# Editing a minibinder around a tyrosine

A tyrosine stands out from a helix of the DUF2513 domain-containing protein from Yersinia, offering a broad ring for nonpolar contact and a hydroxyl for hydrogen bonding. This protein is our target, and we begin with a 94-residue minibinder. Every structure and binding effect here is computed, not measured.

Target: MYQKNPELMHDILVKVTQLGVHDSGISPYQFSPHEPEYVGYQMMCMDDMDLVDAKKSNADDSEIKFDYIIVGLTPAGYEYLANH

Starting binder: NSMVAAAFLIAIGYVGEGNIEELIQKVIDWVKNELVLTEEDRKKFVDRGRNLKEEAKKLPDLSEKDRKELLRQLANQLAGVVLEAAEAQSKMLQ

Here is the predicted structure of the unmutated complex.
């Protein structure tokens, strides 16, 4: 079905380092032309790998299966970014 | 210089209130003294680092919740400086 995409995962990690002081986080909708559900799947995998600080969207009205908000990197996330 | 940038990213992952200012200063010194950059880029990244260092001075005056949030934001942004400065050098040397 969906599979891990290392290039997209790297792009997600880099985008977290670009968060400003008042930004709410990184959502699956910010990586066009990739489909948001596919991006959300990558975020779920990254959360499962302990690379990111994420919360699953509490949207009763969420339009995608994997709706995550990423707010930061864990120590493992920084290490992954440093080595990939 | 990618090895130094990688070392900074790893260090940022373990940063705390007690060492964030020192780590920011080490990044500033690396940008000033080690990277090959245009004067415009060097000034830009040094200024961003100095702003982060000034923000870090606010940590002792914040509630525990606000300290954790500011620390996370400082780590994110410092990593951004490291990555962008390393990339700027790479493009200059191409």
């Amino acid at each position: 079905m969906y599979q891990k995409n290392p290039e997209l995962m790297h792009d997600i990690l880099v985008k977290v380092t670009q968060l400003g002081v008042h930004d709410s986080g990184i959502s699956p909708y910010q990586f066009s032309p990739h489909e948001p559900e596919y991006v959300g799947y990558q975020m779920m995998c990254m959360d499962d790998m302990d690379l990111v600080d994420a919360k699953k969207s509490n949207a009763d009205d969420s339009e995608i299966k994997f709706d995550y908000i990423i707010v930061g990197l864990t120590p493992a996330g920084y290490e992954y970014l440093a080595n990939h | 210089n990618s090895m130094v940038a990688a070392a900074f990213l790893i260090a940022i992952g373990y940063v705390g209130e007690g060492n964030i200012e020192e780590l920011i200063q080490k990044v500033i010194d690396w940008v000033k003294n080690e990277l090959v950059l245009t004067e415009e880029d060097r000034k830009k990244f040094v200024d961003r680092g100095r702003n982060l260092k000034e923000e870090a001075k606010k940590l002792p005056d914040l509630s525990e919740k606000d300290r954790k949030e500011l620390l996370r934001q400082l780590a994110n942004q410092l990593a951004g400086v490291v990555l962008e400065a390393a990339e700027a050098q790479s493009k200059m040397l191409q």

The tyrosine is target Y78. The binder's first helix lies against it and nearby target P75, L81 and A82. Its fourth helix meets Y78 too, along with target T17, V21 and V71. Each candidate edits the current lead, initially the starting binder, and is compared with it.

## L9→E

Is L9→E likely to gain or lose affinity? It is predicted to lose a great deal. Binder L9 rests against target L81 and A82, and with glutamate there, no reliable complex emerges. Burying a charge against these nonpolar side chains is probably too costly.

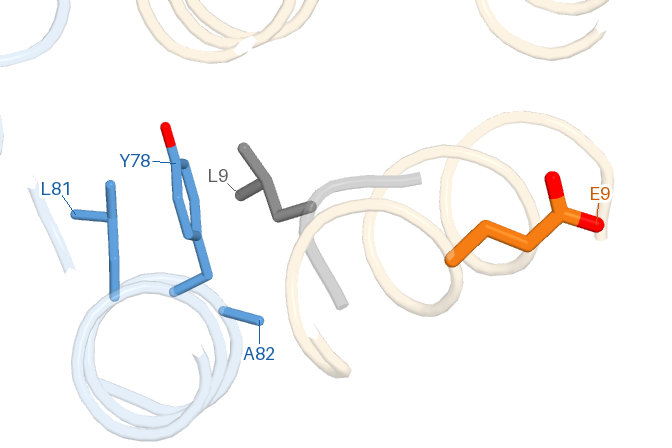
L9→E overlaid on the lead's pose by target Y78, L81 and A82, with old side chains gray, new ones orange and target residues blue. The close-ups each come from a single predicted structure, whose polar contacts are dashed; some don't hold up in repeat predictions, and the text doesn't count them.

## R72→H + Q73→Y

Does R72→H + Q73→Y hold the target more firmly? About as firmly, the prediction says. Binder H72 trades arginine's contact with target V71 for a hydrogen bond to its backbone and touches G72, while binder Y73 covers target G20 as well as V21. Binder Y14 gains a hydrogen bond, but A75 and N76 each lose one, so the changes may cancel.

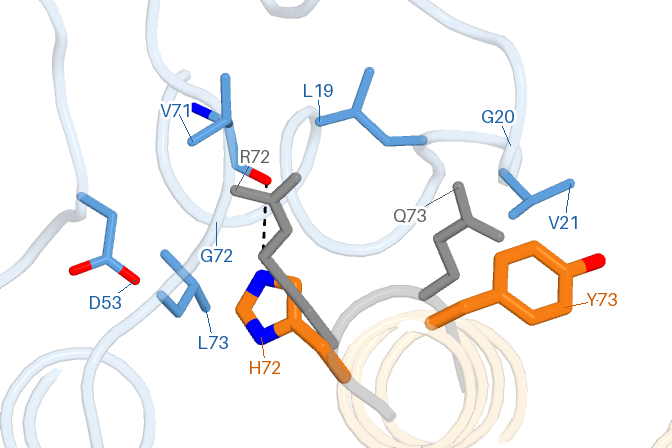
R72→H + Q73→Y near target G20, V21, V71 and G72.

## L83→E

How does L83→E rank against the current lead? Far below it in predicted binding. Binder L83 leans on target T17, whereas glutamate finds no lasting partner and the binder shifts. The leucine seems to help seat the fourth helix.

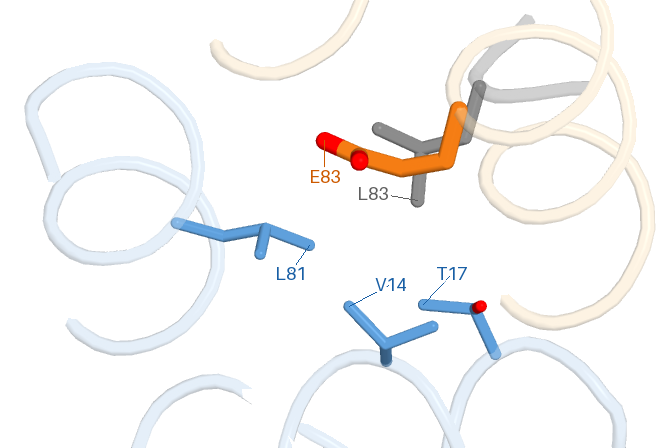
L83→E near target V14, T17 and L81.

## G80→S

Should G80→S raise or lower affinity? The model expects a steep drop. Binder G80 only grazes target T17, yet serine leaves the binder without a trustworthy placement. Glycine may allow a close approach that even a small side chain obstructs.

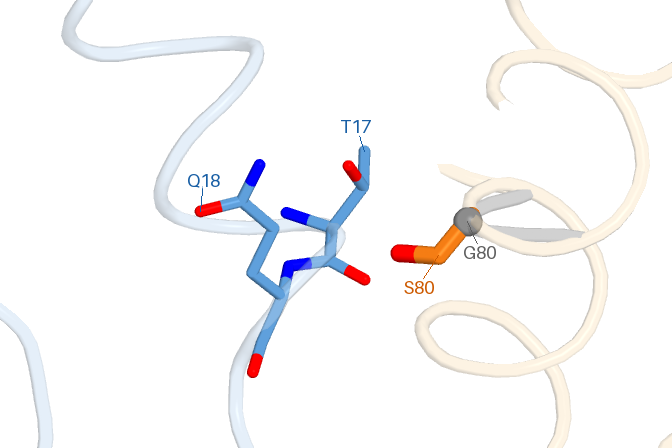
G80→S overlaid on the lead's pose by target T17 and Q18.

## A75→V

Is the target bound more firmly with A75→V? No, less firmly, by prediction. The backbone of binder A75 hydrogen-bonds to target Y78, and valine replaces that bond with nonpolar contact. Its branch, close to the backbone, may spoil the geometry. A new bond from binder Y14 to target E79 does not rescue it.

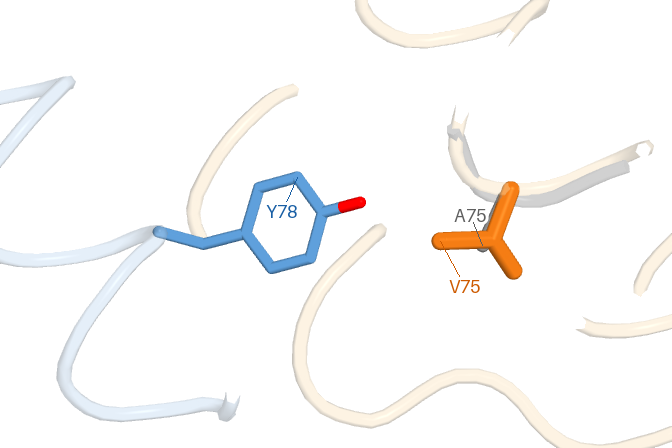
A75→V beside target Y78.

## Q73→E

Where does Q73→E rank? About level with the current lead in modelled binding. Like glutamine, binder E73 touches target V21, and it adds a hydrogen bond to the backbone of target H22. That bond may be worth little if water can serve equally well.

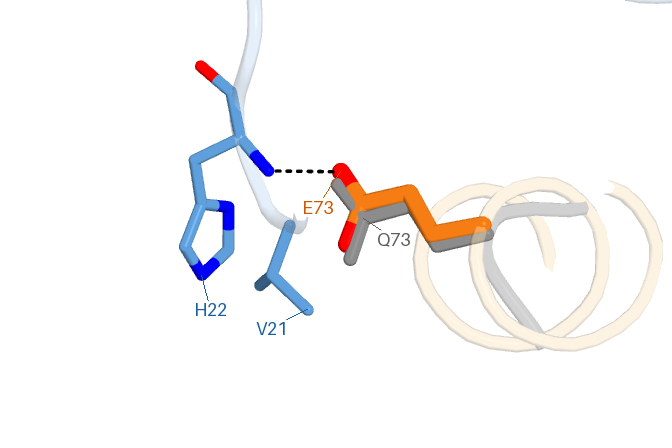
Q73→E beside target V21 and H22.

## Y14→E

Is Y14→E likely to gain or lose affinity? It is predicted to gain, and becomes the current lead. Binder Y14 lies against target P75, which glutamate only brushes. The ring is evidently dispensable, but the contacts do not explain the improvement.

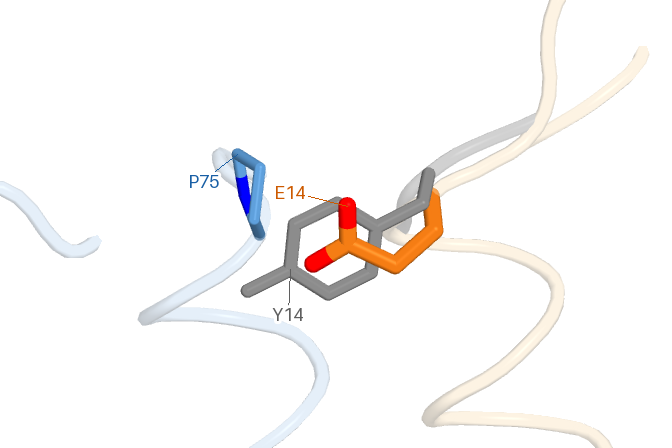
Y14→E beside target P75.

## N76→W

Does N76→W tighten the binder's hold? No, the predicted hold is far weaker. Binder N76 hydrogen-bonds to the backbone of target V71 and, through both side chain and backbone, to target Y78. Tryptophan yields no dependable pose, probably because its rigid double ring cannot fit here.

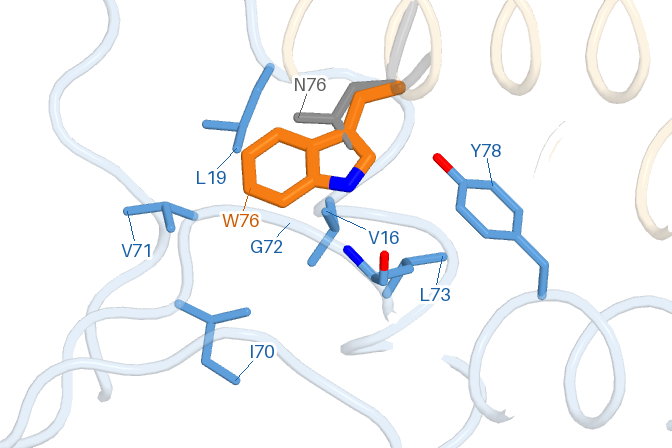
N76→W overlaid on the lead's pose by target V71, G72, L73 and Y78.

## N76→M

How does N76→M compare with the current lead? Their computed binding is about level. Binder M76 gives up asparagine's side-chain hydrogen bonds, keeps the backbone bond to target Y78 and touches target G72. Binder R72 and A75 lose their contacts with target V71 and Y78, respectively. A flexible chain apparently fits where tryptophan does not.

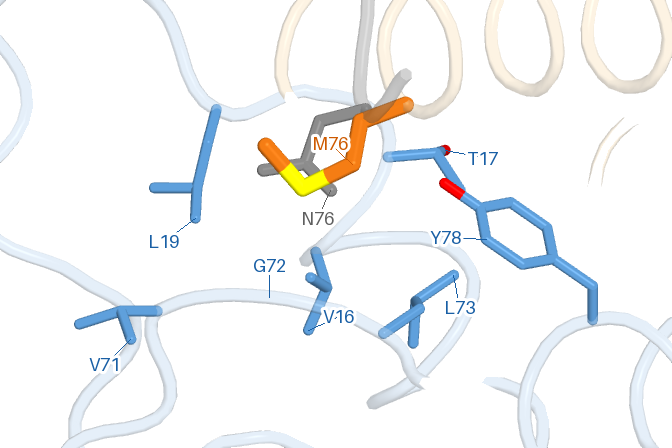
N76→M near target V71, G72 and Y78.

## I10→K

Would I10→K add affinity or cost it? The predicted cost is large. Binder I10 sits against target A82. Lysine keeps that contact, reaches target E79 and hydrogen-bonds to target N83. These additions look attractive, but may be a poor exchange for isoleucine's compact nonpolar cover over A82.

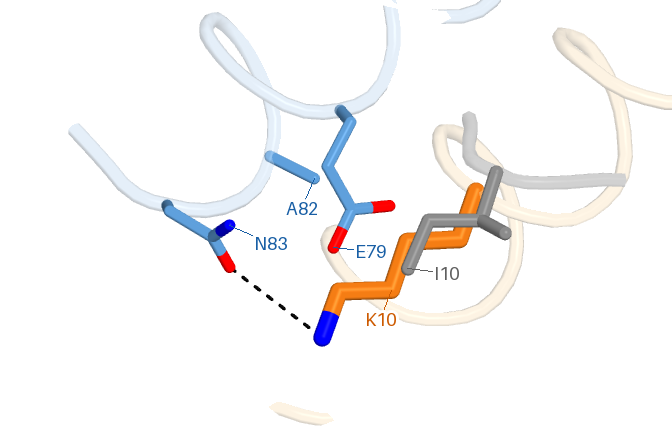
I10→K near target E79, A82 and N83.

## N76→A

Does N76→A leave the target more firmly bound? Yes, according to the model, and it becomes the current lead. Binder A76 keeps only its backbone bond to target Y78, and binder A75 loses its own. These losses do not explain a gain, though alanine's small size and liking for helices could help. As methionine suggested, asparagine's side-chain bonds appear optional.

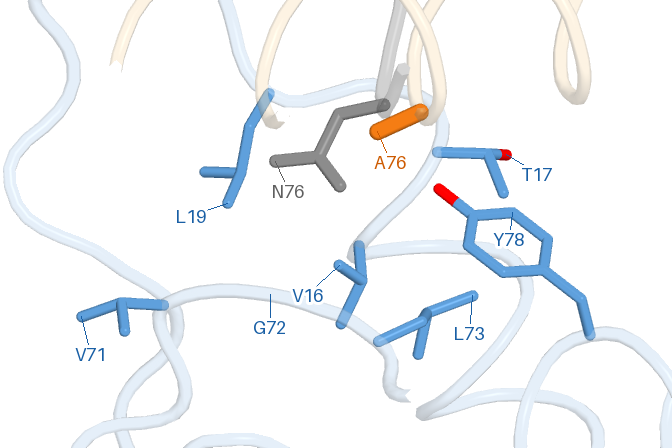
N76→A near target V71, L73 and Y78.

## E84→A

Where does E84→A stand against the current lead? Roughly level in predicted binding. Binder E84 skims target Q18, and alanine has no lasting contact, while binder R72 picks up target G72. Position 84 seems peripheral.

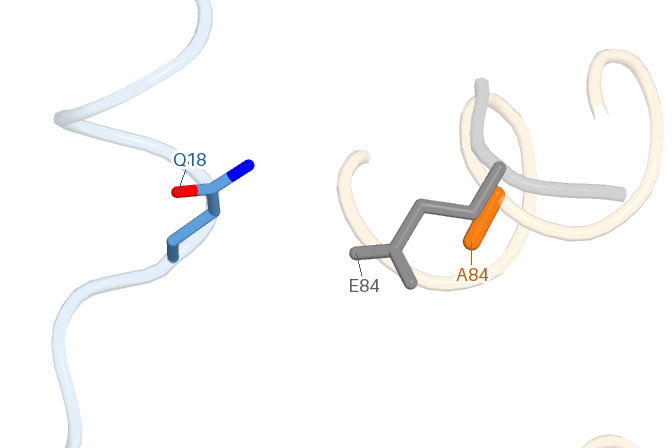
E84→A near target Q18.

## A75→K + A76→N

Is A75→K + A76→N likely to gain or lose affinity? A gain is predicted, making this the current lead. Binder K75 restores the backbone bond to target Y78, which alanine was only grazing. Binder N76 again bonds to the backbone of target V71, and binder L83 settles against target T17.

This design differs from the earlier Y14→E lead only by K75, which points to lysine as the useful edit. Unlike valine, it is unbranched and suits a helix, perhaps keeping the backbone well placed.

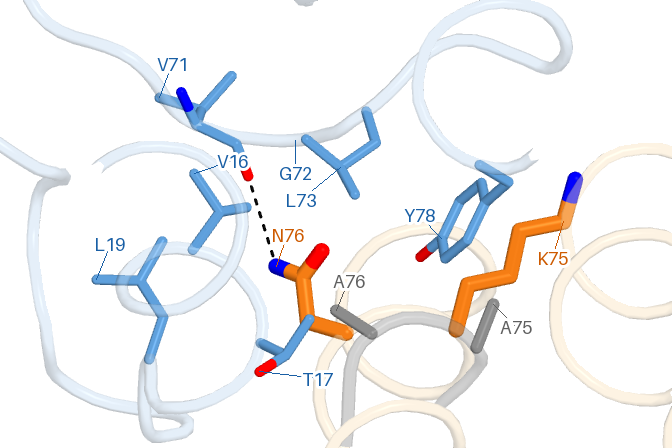
A75→K + A76→N near target V71, L73 and Y78.

## A6→K + G13→A

Does A6→K + G13→A bind the target more firmly? No, far less firmly in the prediction. Binder K6 still meets target A82, and binder A13 presses on target P75 and Y78, which glycine hardly reached. Binder K75 and N76 gain contacts with Y78, but binder E14 comes close to the like-charged target E79. Crowding or repulsion could be responsible, and neither edit can be blamed alone.

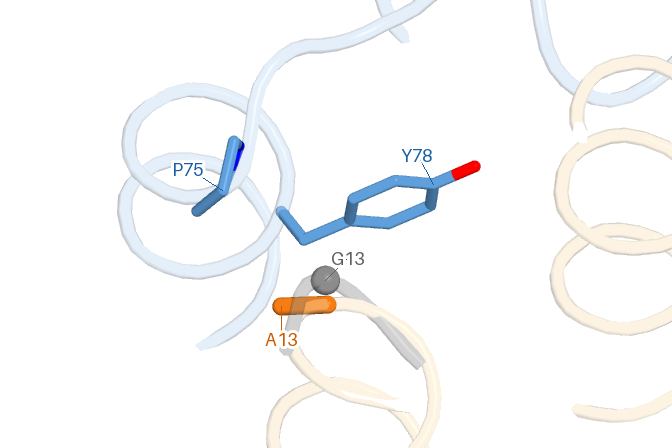
G13→A beside target P75 and Y78.

## Q77→S

How should Q77→S be ranked? About level with the current lead in modelled binding. Binder Q77 lightly touches target T17, L19 and V21, while serine hydrogen-bonds to the backbones of the latter two. Again, new bonds to this loop bring no clear benefit.

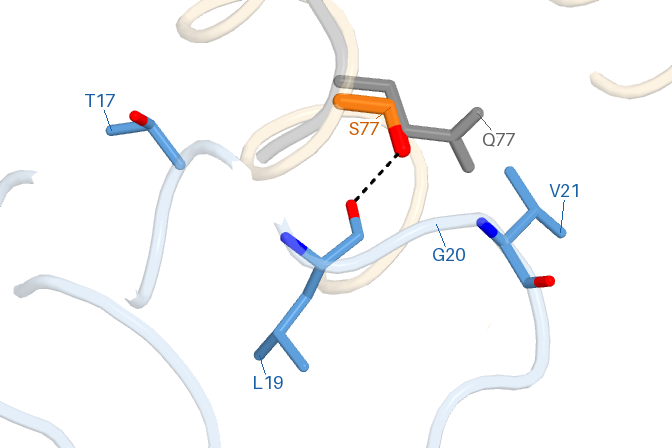
Q77→S near target T17, L19 and V21.

## L74→I

Will L74→I shift affinity either way? Probably not, as predicted affinity holds. Neither side chain at binder position 74 keeps contact with the target, and the swap preserves size and nonpolar character.

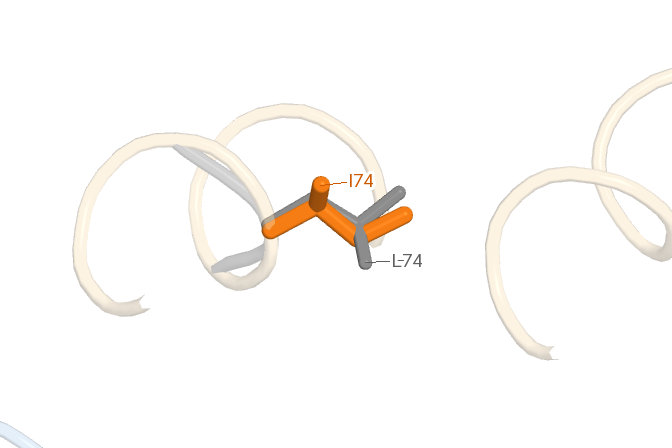
L74→I, with no target residue close enough to draw.

## A6→L + L83→E

Is the hold firmer with A6→L + L83→E? No, it is predicted to be much weaker. Binder A6 and L83 touch target A82 and T17, respectively, and the edited binder finds no reliable position. L83→E was very damaging alone in the starting design, so it may suffice here, leaving the effect of A6→L unknown.

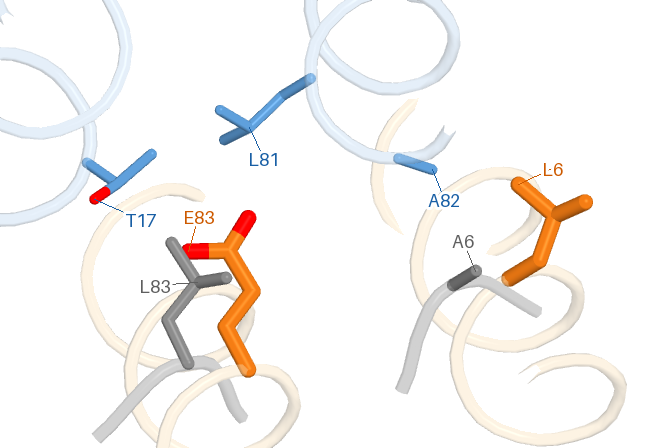
A6→L + L83→E near target T17, L81 and A82.

## E14→S + Q73→F

Where does E14→S + Q73→F rank? Below the current lead in computed binding. Binder S14 loses glutamate's faint contact with target P75, while binder F73 spreads from target V21 onto G20. Binder N76 and Q77 gain contacts with target T17 and L19, respectively. Earlier tolerance at position 73 makes losing E14 a plausible cause, but the edits are not separated.

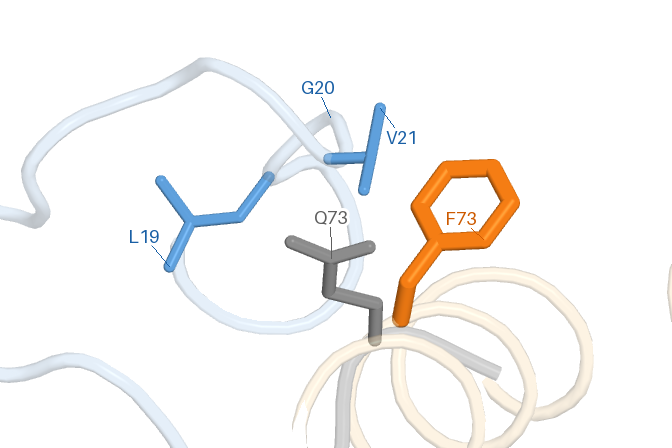
Q73→F near target L19, G20 and V21.

## Q77→A

Is Q77→A likely to gain or lose affinity? Neither, by prediction. Alanine brushes target T17, L19 and V21 much as glutamine does. Binder L9 adds contact with target Y78, and binder Q73 bonds to the backbone of target H22. As with serine, a shorter side chain seems to matter little.

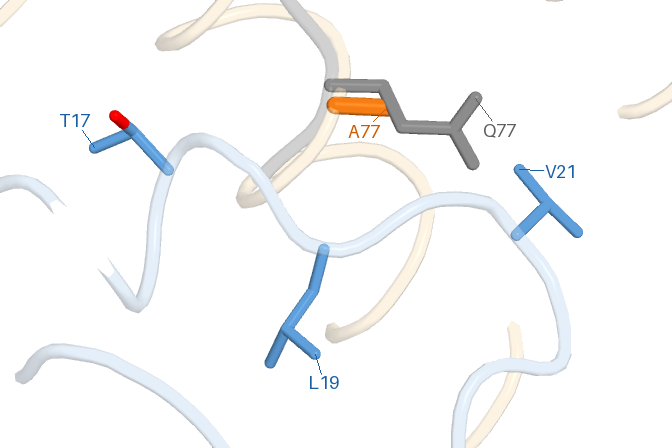
Q77→A near target T17, L19 and V21.

## The resulting design

The best design comes from the A75→K + A76→N candidate. With position 76 back to asparagine, its net edits are Y14→E + A75→K. Its modelled interface is confident, and its predicted binding is far better than the starting binder's.

Final binder: NSMVAAAFLIAIGEVGEGNIEELIQKVIDWVKNELVLTEEDRKKFVDRGRNLKEEAKKLPDLSEKDRKELLRQLKNQLAGVVLEAAEAQSKMLQ

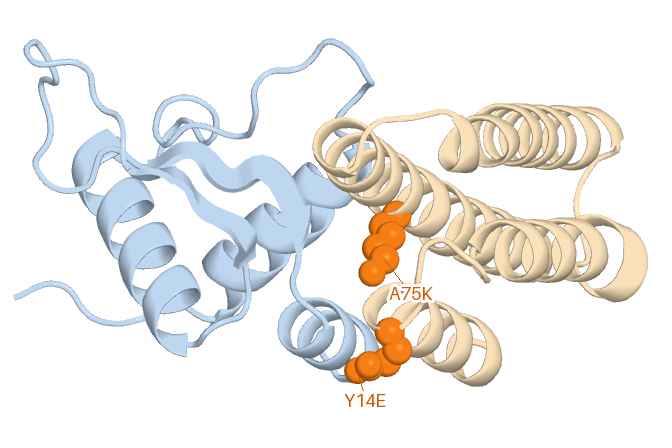
The final complex, with the target pale blue, the binder pale orange and side chains that differ from the start as orange spheres.

## What this target wants from a binder

The predictions favor nonpolar side chains at binder L9 and I10, over target L81 and A82, and at binder L83, against target T17. A charge at any of the three is heavily penalized, even when it adds contacts. Binder I12 and A79 flank target Y78, though neither is tested by an edit.

Close approaches seem to need small residues. Glycine is favored over serine at binder position 80, and keeping A6 and G13 is prudent, although they are only enlarged in paired edits.

Near target Y78, the predictions favor lysine at binder position 75, with its backbone hydrogen bond, and disfavor valine. Binder position 76 accepts asparagine, alanine or methionine, but not tryptophan. At binder position 14, glutamate is preferred to tyrosine for reasons the contacts leave unclear.

Binder positions 73, 74, 77 and 84 offer some latitude, and extra hydrogen bonds to the target's loop around V21 bring no clear predicted gain. The priority is to preserve the close, nonpolar fit around target T17, Y78, L81 and A82.